# Side-chain substitutions in a nanobody against a phage tail assembly protein

The target is a tail assembly protein from Delepquintavirus, possibly a single domain of the full protein. The binding site is mostly helical, with a short loop between helices. The binder is a nanobody (VHH) of 125 residues.

Target sequence: MTKLHVRHGLAVGYCVSGLRGWFKMRNLDFRDFARNGIDYEEKLEHLNDALVLPMVEEAKKEQEQQSGQ

Starting nanobody: DVQLVESGGGSVQAGGSLRLSCAASGKTLSTSDVGWFRQAPGKEREGVAAGSWEIDTKYYADSVKGRFTVSLDNAENTVYLQMNSLKPEDTALYYCAAPGDYGNNGSSLPSYAYWGQGTQVTVSS

Co-folded model of the target and the binder:
């Protein structure tokens, strides 16, 4: 499970206004995304939009850093 | 119509501080978001910090976390980048950027549309 948050978009050079527009065009709930994040595999993967992939990579890097023992 | 003007760059010794300003006209920054970027000679432009005050979200690159802070002066329609504990590696041309209108273009990258001219920051040891 890869949970994307707004911070992952900001990290790869996307802006909040642009992400809001992207969500709106796809009838996805941006407000819920901004509050709770979004599950990539469940909600986004089937769209096959390469724009999301840099965010997925950023989220995976973050998960790996958090799981360091 | 939309213009961004960076200021506050300069030369400083390592360990010093600078505050960059990004003054906007034609766009209200309190209901928008602003990104700060930098580009050193021979390197790709990289994101340094970003903020959206509408959703109270900020981002900082790992290389600047704990040293740089973004803030908004709503009355002056100006965003600041406070840079503390500066290192020679922070030497670069710094840009602020603001979003465009993405409402009807579903294939557009959600990236910034308006950019300032940049302000040079030079940190010497």
């Amino acid at each position: 499970m890869t949970k994307l948050h707004v911070r992952h978009g900001l990290a790869v050079g996307y802006c909040v206004s642009g992400l809001r527009g992207w969500f709106k065009m796809r009838n996805l709930d941006f407000r819920d995304f901004a509050r709770n994040g979004i599950d990539y595999e469940e909600k986004l993967e089937h769209l096959n939009d390469a724009l999301v992939l840099p965010m997925v990579e950023e989220a995976k890097k973050e998960q790996e850093q958090q799981s360091g023992q | 119509d939309v213009q961004l003007v960076e200021s506050g760059g300069g030369s400083v010794q390592a360990g010093g501080s600078l505050r960059l300003s990004c003054a906007a006209s034609g766009k209200t920054l309190s209901t928008s978001d602003v990104g700060w970027f930098r580009q050193a000679p021979g390197k790709e432009r990289e994101g340094v910090a970003a903020g959206s005050w509408e959703i109270d979200t900020k981002y900082y690159a790992d290389s600047v976390k704990g040293r740089f802070t973004v803030s908004l002066d709503n009355a002056e329609n100006t965003v600041y980048l406070q840079m503390n504990s500066l290192k020679p590696e922070d030497t670069a041309l710094y840009y602020c950027a603001a979003p465009g209108d993405y409402g009807n273009n579903g294939s557009s990258l959600p990236s910034y549309a308006y950019w300032g001219q940049g302000t040079q920051v030079t940190v010497s040891s």

Numbering runs sequentially along each chain and follows no antibody scheme. All structures and binding changes described here come from computation, and none is measured in the lab.

The target's loop, G13 to C15, leads into a helix beginning at V16. In the starting model, the nanobody's CDR1 hydrogen-bonds to the start of this helix through D33. CDR2 covers target L10, A11 and V16 and reaches R20, while CDR3 lies over Y14, C15 and S17 to L19.

Each mutant makes two substitutions in the best design so far and is compared with it. Substitutions always refer to the nanobody.

## G103→V and S108→A

Both positions are in CDR3. G103 has no steady contact with the target, and S108 only grazes target L51.

The pair is predicted to be neutral and is not kept. V103 brushes target S17, G21 and M25, and A108 still grazes L51. Such light contacts probably contribute little.

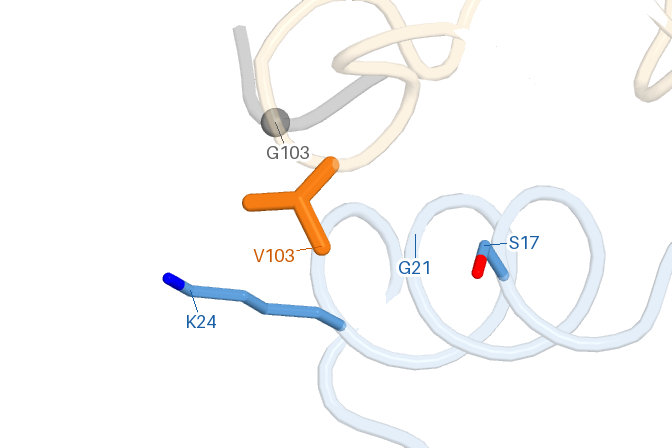
G103→V near target S17, G21 and K24, with the old side chain in gray, the new one in orange and target residues in blue. Throughout, dashed lines are the polar contacts of just the one model drawn; the text goes by what most predictions agree on, which may be fewer bonds.

## S32→V and S111→D

S32 in CDR1 lightly touches target S17. S111 in CDR3 skims the target's G13–C15 loop.

This mutant ranks about the same, so the starting design stays. V32 has no steady contact, D111 skims the same loop, and nanobody L109 now rests against target Y14. Both substituted positions seem peripheral enough to accept these changes in polarity.

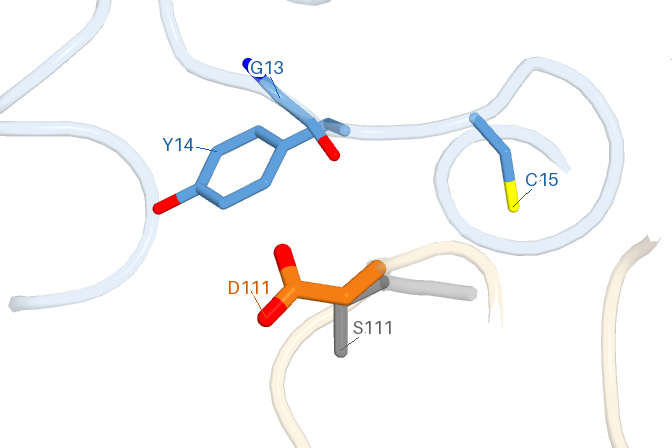
S111→D beside target G13, Y14 and C15.

## P99→S and Y112→L

In CDR3, P99 sits against target C15 and S17, and Y112 also leans on C15.

The predicted effect is negative. The model cannot place the mutant reliably, so its contacts are unknown. Proline restrains the backbone and tyrosine offers a broad face, and losing either could loosen the fit around C15.

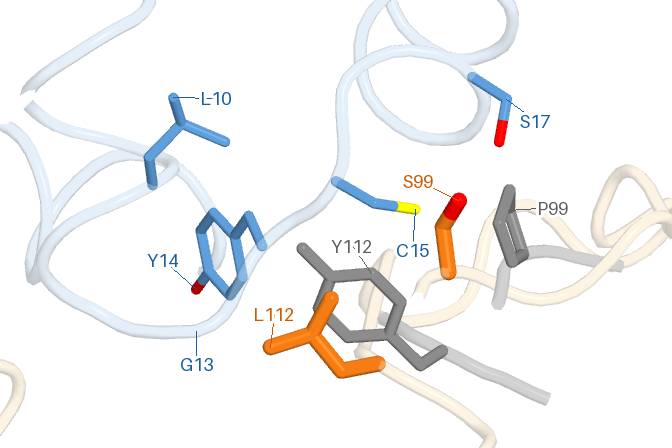
P99→S and Y112→L with target L10, G13, Y14, C15 and S17.

## G103→Y and G106→F

Of these CDR3 glycines, G103 makes no lasting contact and G106 just reaches target M25.

The mutant is expected to be a weaker binder, and its binding mode is uncertain. Aromatic rings may crowd the loop or restrict its turns. The earlier valine mutant suggests that position 103 does not strictly need glycine.

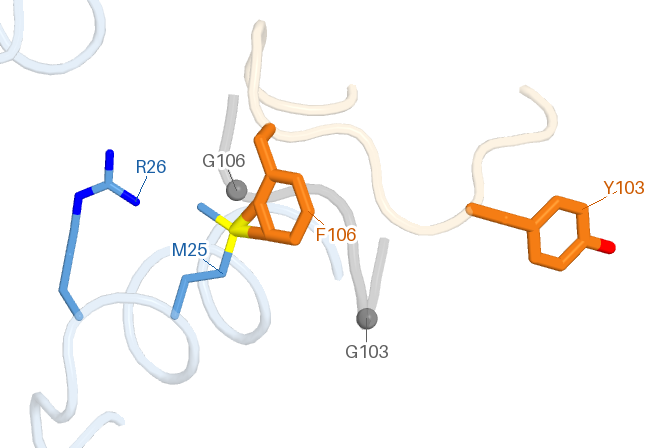
G103→Y and G106→F with target M25 and R26.

## S52→V and P99→L

S52 in CDR2 lies against target V16, while P99 contacts target C15 and S17.

These substitutions are expected to hurt, and no dependable complex emerges. Both add hydrophobic bulk where the fit may already be close. With both serine and leucine at 99 appearing in poorer mutants, the proline ring itself may matter.

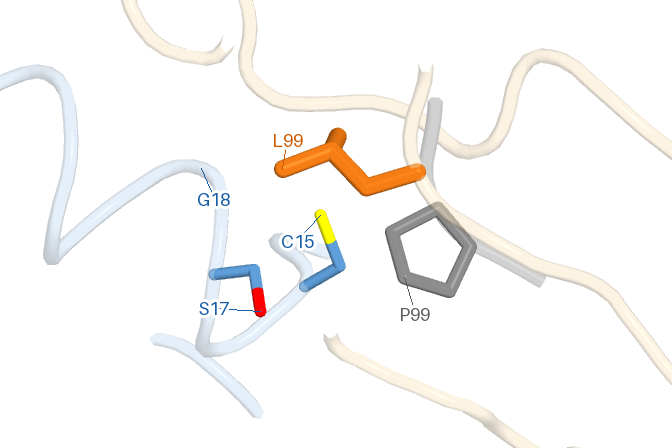
P99→L near target C15, S17 and G18.

## I55→D and Y112→V

I55 in CDR2 makes a nonpolar contact with target V16. Y112 covers target C15.

The pair is predicted to be deleterious, with no trustworthy pose. Aspartate would put a charge beside a hydrophobic side chain, where shedding water is costly, and valine may be too short to replace the tyrosine.

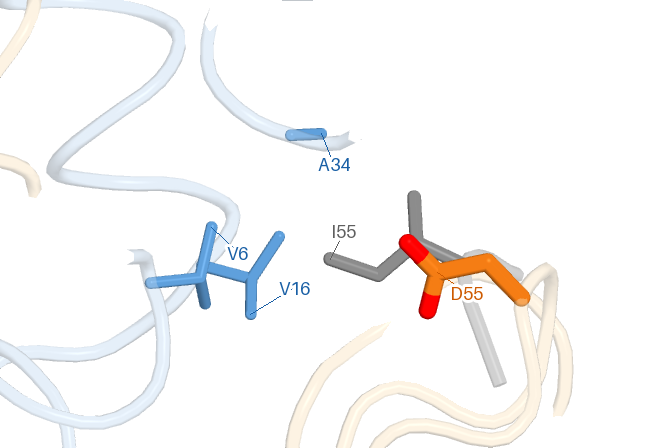
I55→D, laid onto the earlier design's pose, with target V6, V16 and A34.

## G106→W and S108→Y

These small CDR3 residues make only glancing contacts, G106 with target M25 and S108 with target L51.

The mutant ranks worse and cannot be docked with confidence. Position 108 accepts alanine in an earlier mutant, so size is a plausible problem. A lightly contacting position does not necessarily have room for a ring.

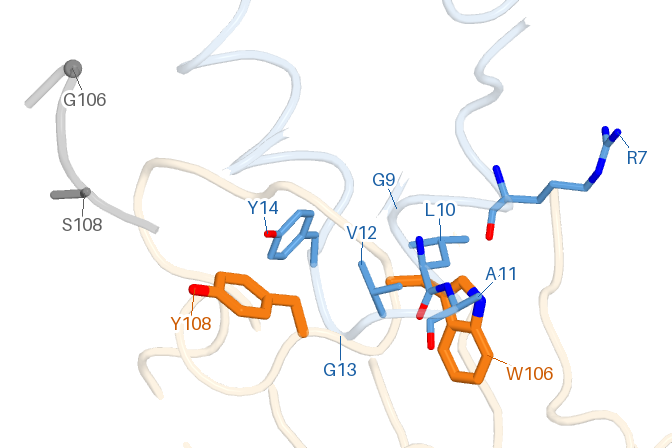
G106→W and S108→Y, laid onto the earlier design's pose, with target R7 and G9 through Y14.

## E54→Y and Y59→V

In CDR2, E54 forms a salt bridge with target R20, and Y59 lies across target L10 and A11.

Binding is expected to weaken, and the pose is unresolved. Tyrosine at 54 may be too bulky for the polar spot by R20, while valine at 59 would cover less of the nonpolar patch than a ring does.

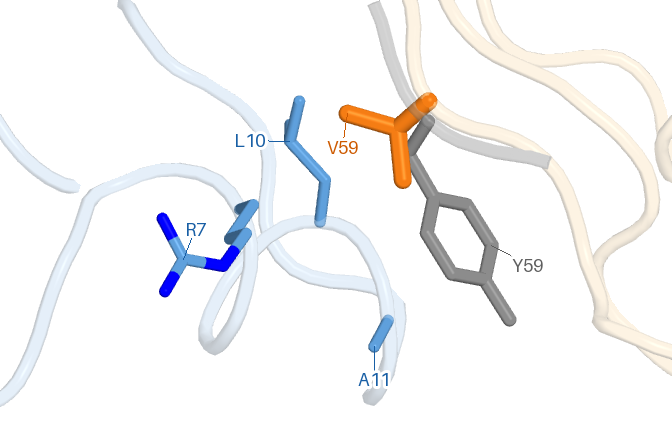
Y59→V, laid onto the earlier design's pose, with target R7, L10 and A11.

## Y59→I and Y112→L

One tyrosine, Y59, covers target L10 and A11. The other, Y112, covers target C15.

Replacing them has a negative predicted effect and leaves the placement uncertain. Isoleucine and leucine are hydrophobic but lack a ring's reach and flat face, so shape may matter at one or both positions.

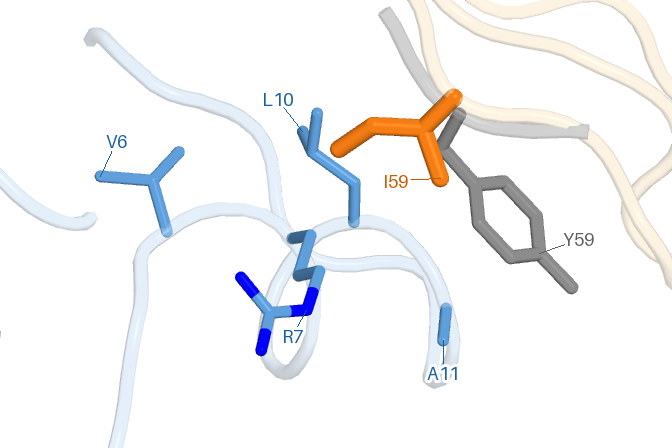
Y59→I, laid onto the earlier design's pose, with target V6, R7, L10 and A11.

## P110→N and Y112→F

P110 in CDR3 nestles among target Y14, G18 and L19, and its backbone hydrogen-bonds to that of C15. Nearby, Y112 also contacts C15.

This mutant ranks worse, without a credible pose. Asparagine brings a polar amide into largely nonpolar surroundings, which may be enough to explain the result. The loss of the hydroxyl at 112 could also contribute.

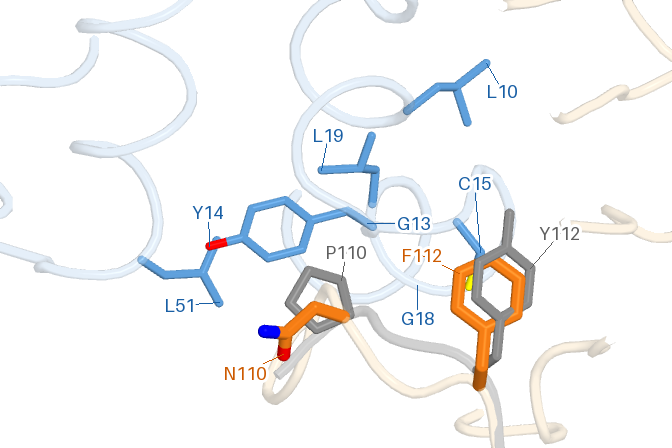
P110→N and Y112→F, laid onto the earlier design's pose, with target L10, G13, Y14, C15, G18, L19 and L51.

## L109→T and P110→A

L109 makes only faint contact with target L51. P110 occupies the spot among target Y14, G18 and L19, with its backbone bond to C15.

The pair is predicted to be strongly beneficial, and this mutant becomes the best design so far. A110 retains the proline's contacts and backbone bond, while T109 brushes G18 and L51. Elsewhere in CDR3, N104 gains a backbone hydrogen bond to target K24, and S107 settles against target G21 with a bond between their backbones.

Alanine, unlike asparagine, keeps position 110 small and nonpolar. Removing the proline ring or shrinking the leucine may let the loop lie closer along the helix, but neither substitution is tested alone.

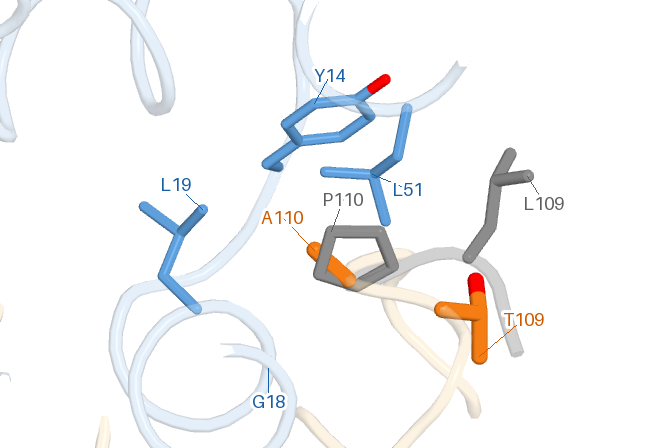
L109→T and P110→A with target Y14, G18, L19 and L51.

## S32→D and A50→Q

S32 grazes target S17, and A50 in CDR2 sits against target L10.

The predicted effect is negative, so the L109→T, P110→A design stays. D32 has no steady contact. Q50 still touches L10 and adds a hydrogen bond to the backbone of target Y14. The contacts do not explain the decline, though fitting a longer, polar side chain beside L10 might cost more than the bond returns.

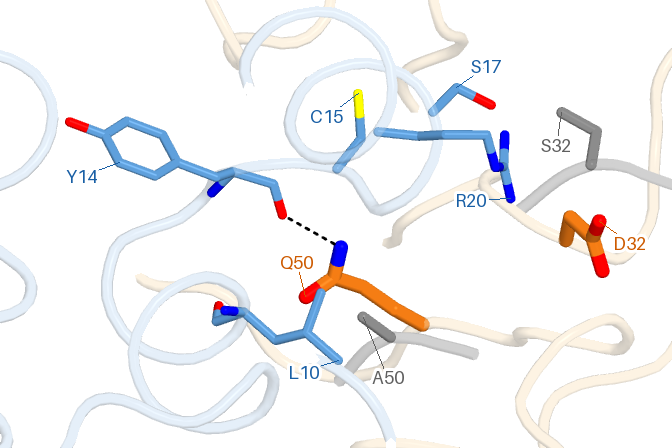
S32→D and A50→Q with target L10, Y14, C15, S17 and R20.

## S52→R and N105→G

S52 rests on target V16, and N105 in CDR3 makes slight contact with target M25.

This is expected to be a much weaker binder, and the model finds no reliable pose. Arginine, like valine before it, may overfill position 52, and it brings positive charge toward target R20. Glycine at 105 could also make CDR3 floppier.

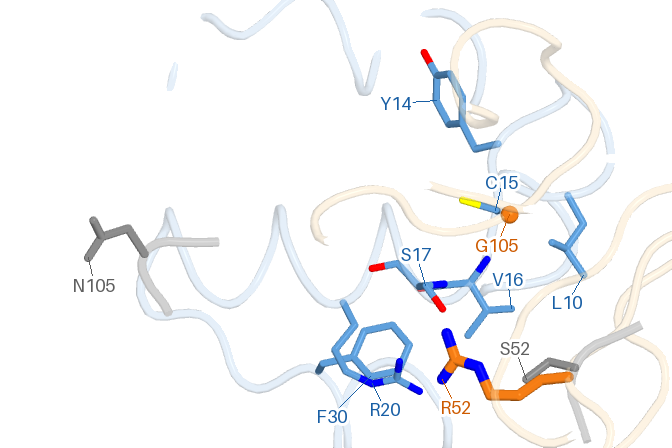
S52→R and N105→G, laid onto the earlier design's pose, with target L10, Y14 through S17, R20 and F30.

## E54→Q and Y59→W

E54 pairs its charge with target R20, and the ring of Y59 covers target L10 and A11.

These substitutions are expected to help, and they join L109→T and P110→A in the best design so far. Q54 trades the salt bridge for hydrogen bonds to target S17 and R20 and also contacts V16. W59 covers L10 and A11. Meanwhile, nanobody D33 loses its contact with C15 and its bond to the V16 backbone.

Glutamine keeps glutamate's length, and its amide can both donate and accept hydrogen bonds. Tryptophan keeps the flat aromatic face that valine and isoleucine lack. Either or both could account for the gain.

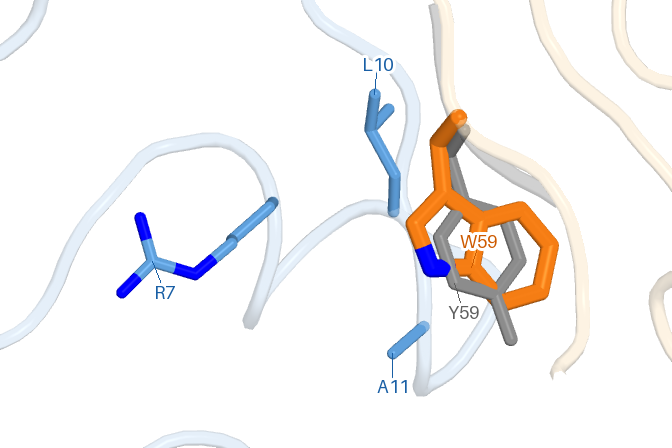
Y59→W with target R7, L10 and A11.

## S107→Y and Y112→V

S107 lies against target G21, their backbones hydrogen-bonded. Y112 now contacts both Y14 and C15 of the target.

The mutant ranks far worse and has no well-defined pose. A glycine on a helix lets a partner's backbone come close, and a tyrosine at 107 may obstruct that approach. Valine at 112 would also give up the ring beside the target's loop.

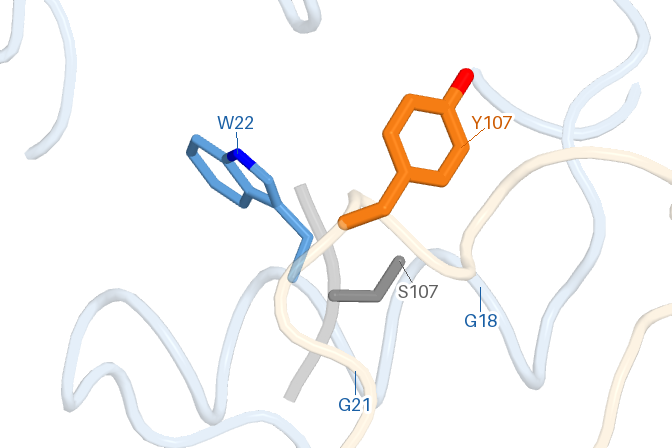
S107→Y, laid onto the earlier design's pose, with target G18, G21 and W22.

## D33→M and G103→R

D33 touches target V16 and hydrogen-bonds to both the backbone and side chain of S17. G103 now skims target K24.

The pair is predicted to be strongly deleterious, and the complex becomes uncertain. Aspartate suits the start of a helix, where backbone NH groups need partners, and methionine is a poor stand-in. Arginine at 103 may also crowd the loop or repel K24.

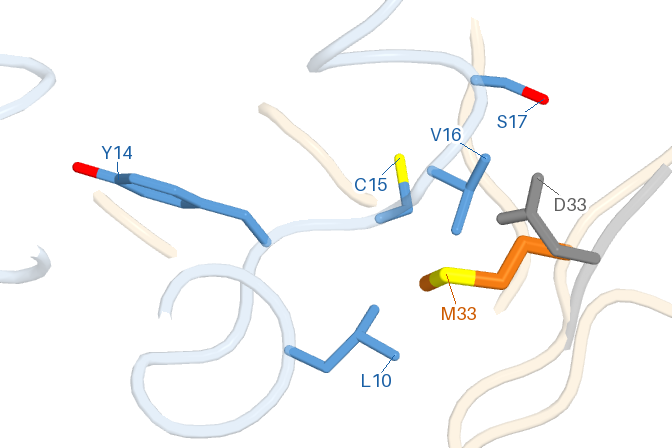
D33→M, laid onto the earlier design's pose, with target L10 and Y14 through S17.

## I55→Y and N105→V

I55 now contacts both V6 and V16 of the target, while N105 lightly touches target M25.

The predicted effect is strongly negative, so the mutant is set aside. Y55 contacts target V16, R20 and F30 and hydrogen-bonds to R20, and V105 grazes G18. Nanobody T57 picks up target V6, and D33 regains its C15 contact and V16 backbone bond.

However, Q54 loses its contact with V16 and its bonds to S17 and R20. The tyrosine may be displacing its neighbor, although a cost from replacing N105 cannot be excluded.

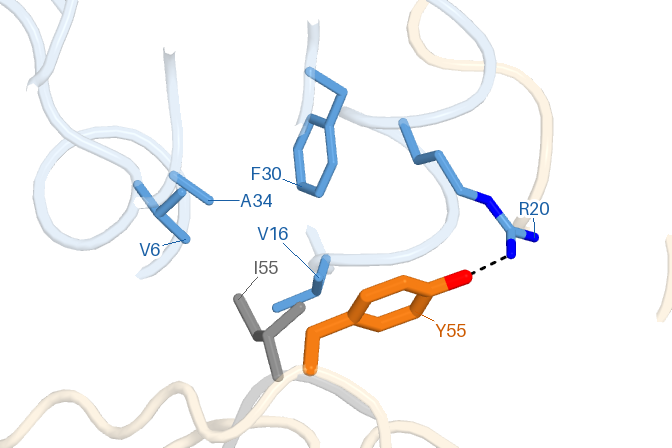
I55→Y with target V6, V16, R20, F30 and A34.

## What this target wants from a binder

The best design overall carries E54→Q, Y59→W, L109→T and P110→A. It ranks far better than the start, and its predicted interface is moderately confident.

Final nanobody: DVQLVESGGGSVQAGGSLRLSCAASGKTLSTSDVGWFRQAPGKEREGVAAGSWQIDTKWYADSVKGRFTVSLDNAENTVYLQMNSLKPEDTALYYCAAPGDYGNNGSSTASYAYWGQGTQVTVSS

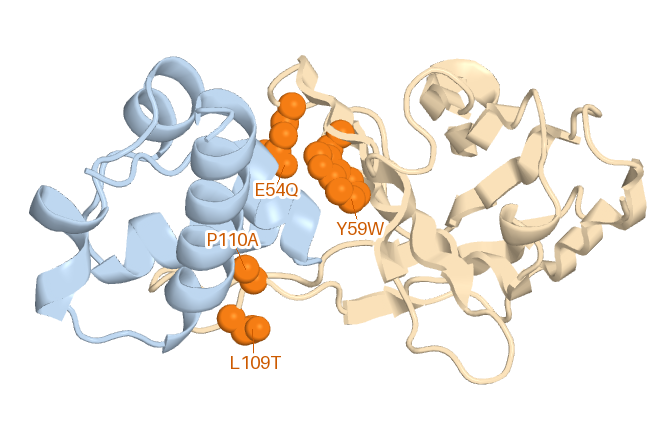
The final complex, with the target in pale blue, the nanobody in pale orange and side chains that differ from the start as orange spheres.

Because substitutions come in pairs, preferences at single positions remain inferences. Around target S17 and R20, the predictions favor hydrogen-bonding side chains: aspartate at nanobody position 33 and glutamine at 54. On the nonpolar patch of target V6, L10, A11 and V16, they favor small residues at 50 and 52, isoleucine at 55 and a large aromatic ring at 59.

Around the target's loop and the following helix, they favor keeping P99 and Y112, with a small nonpolar residue at 110 beside T109. Y102 against target S17 and G18, and framework F37 against G13, also contribute contacts but are untested. Keeping S107 small appears to let the CDR3 backbone bond along the helix at G21 and K24.

The predictions argue against bulky residues at 103 and 106 to 108, smaller replacements for the rings at 59 and 112, and charges beside target V16 at 52 or 55. They also give no reason to pursue an extra hydrogen bond at the expense of the surrounding fit.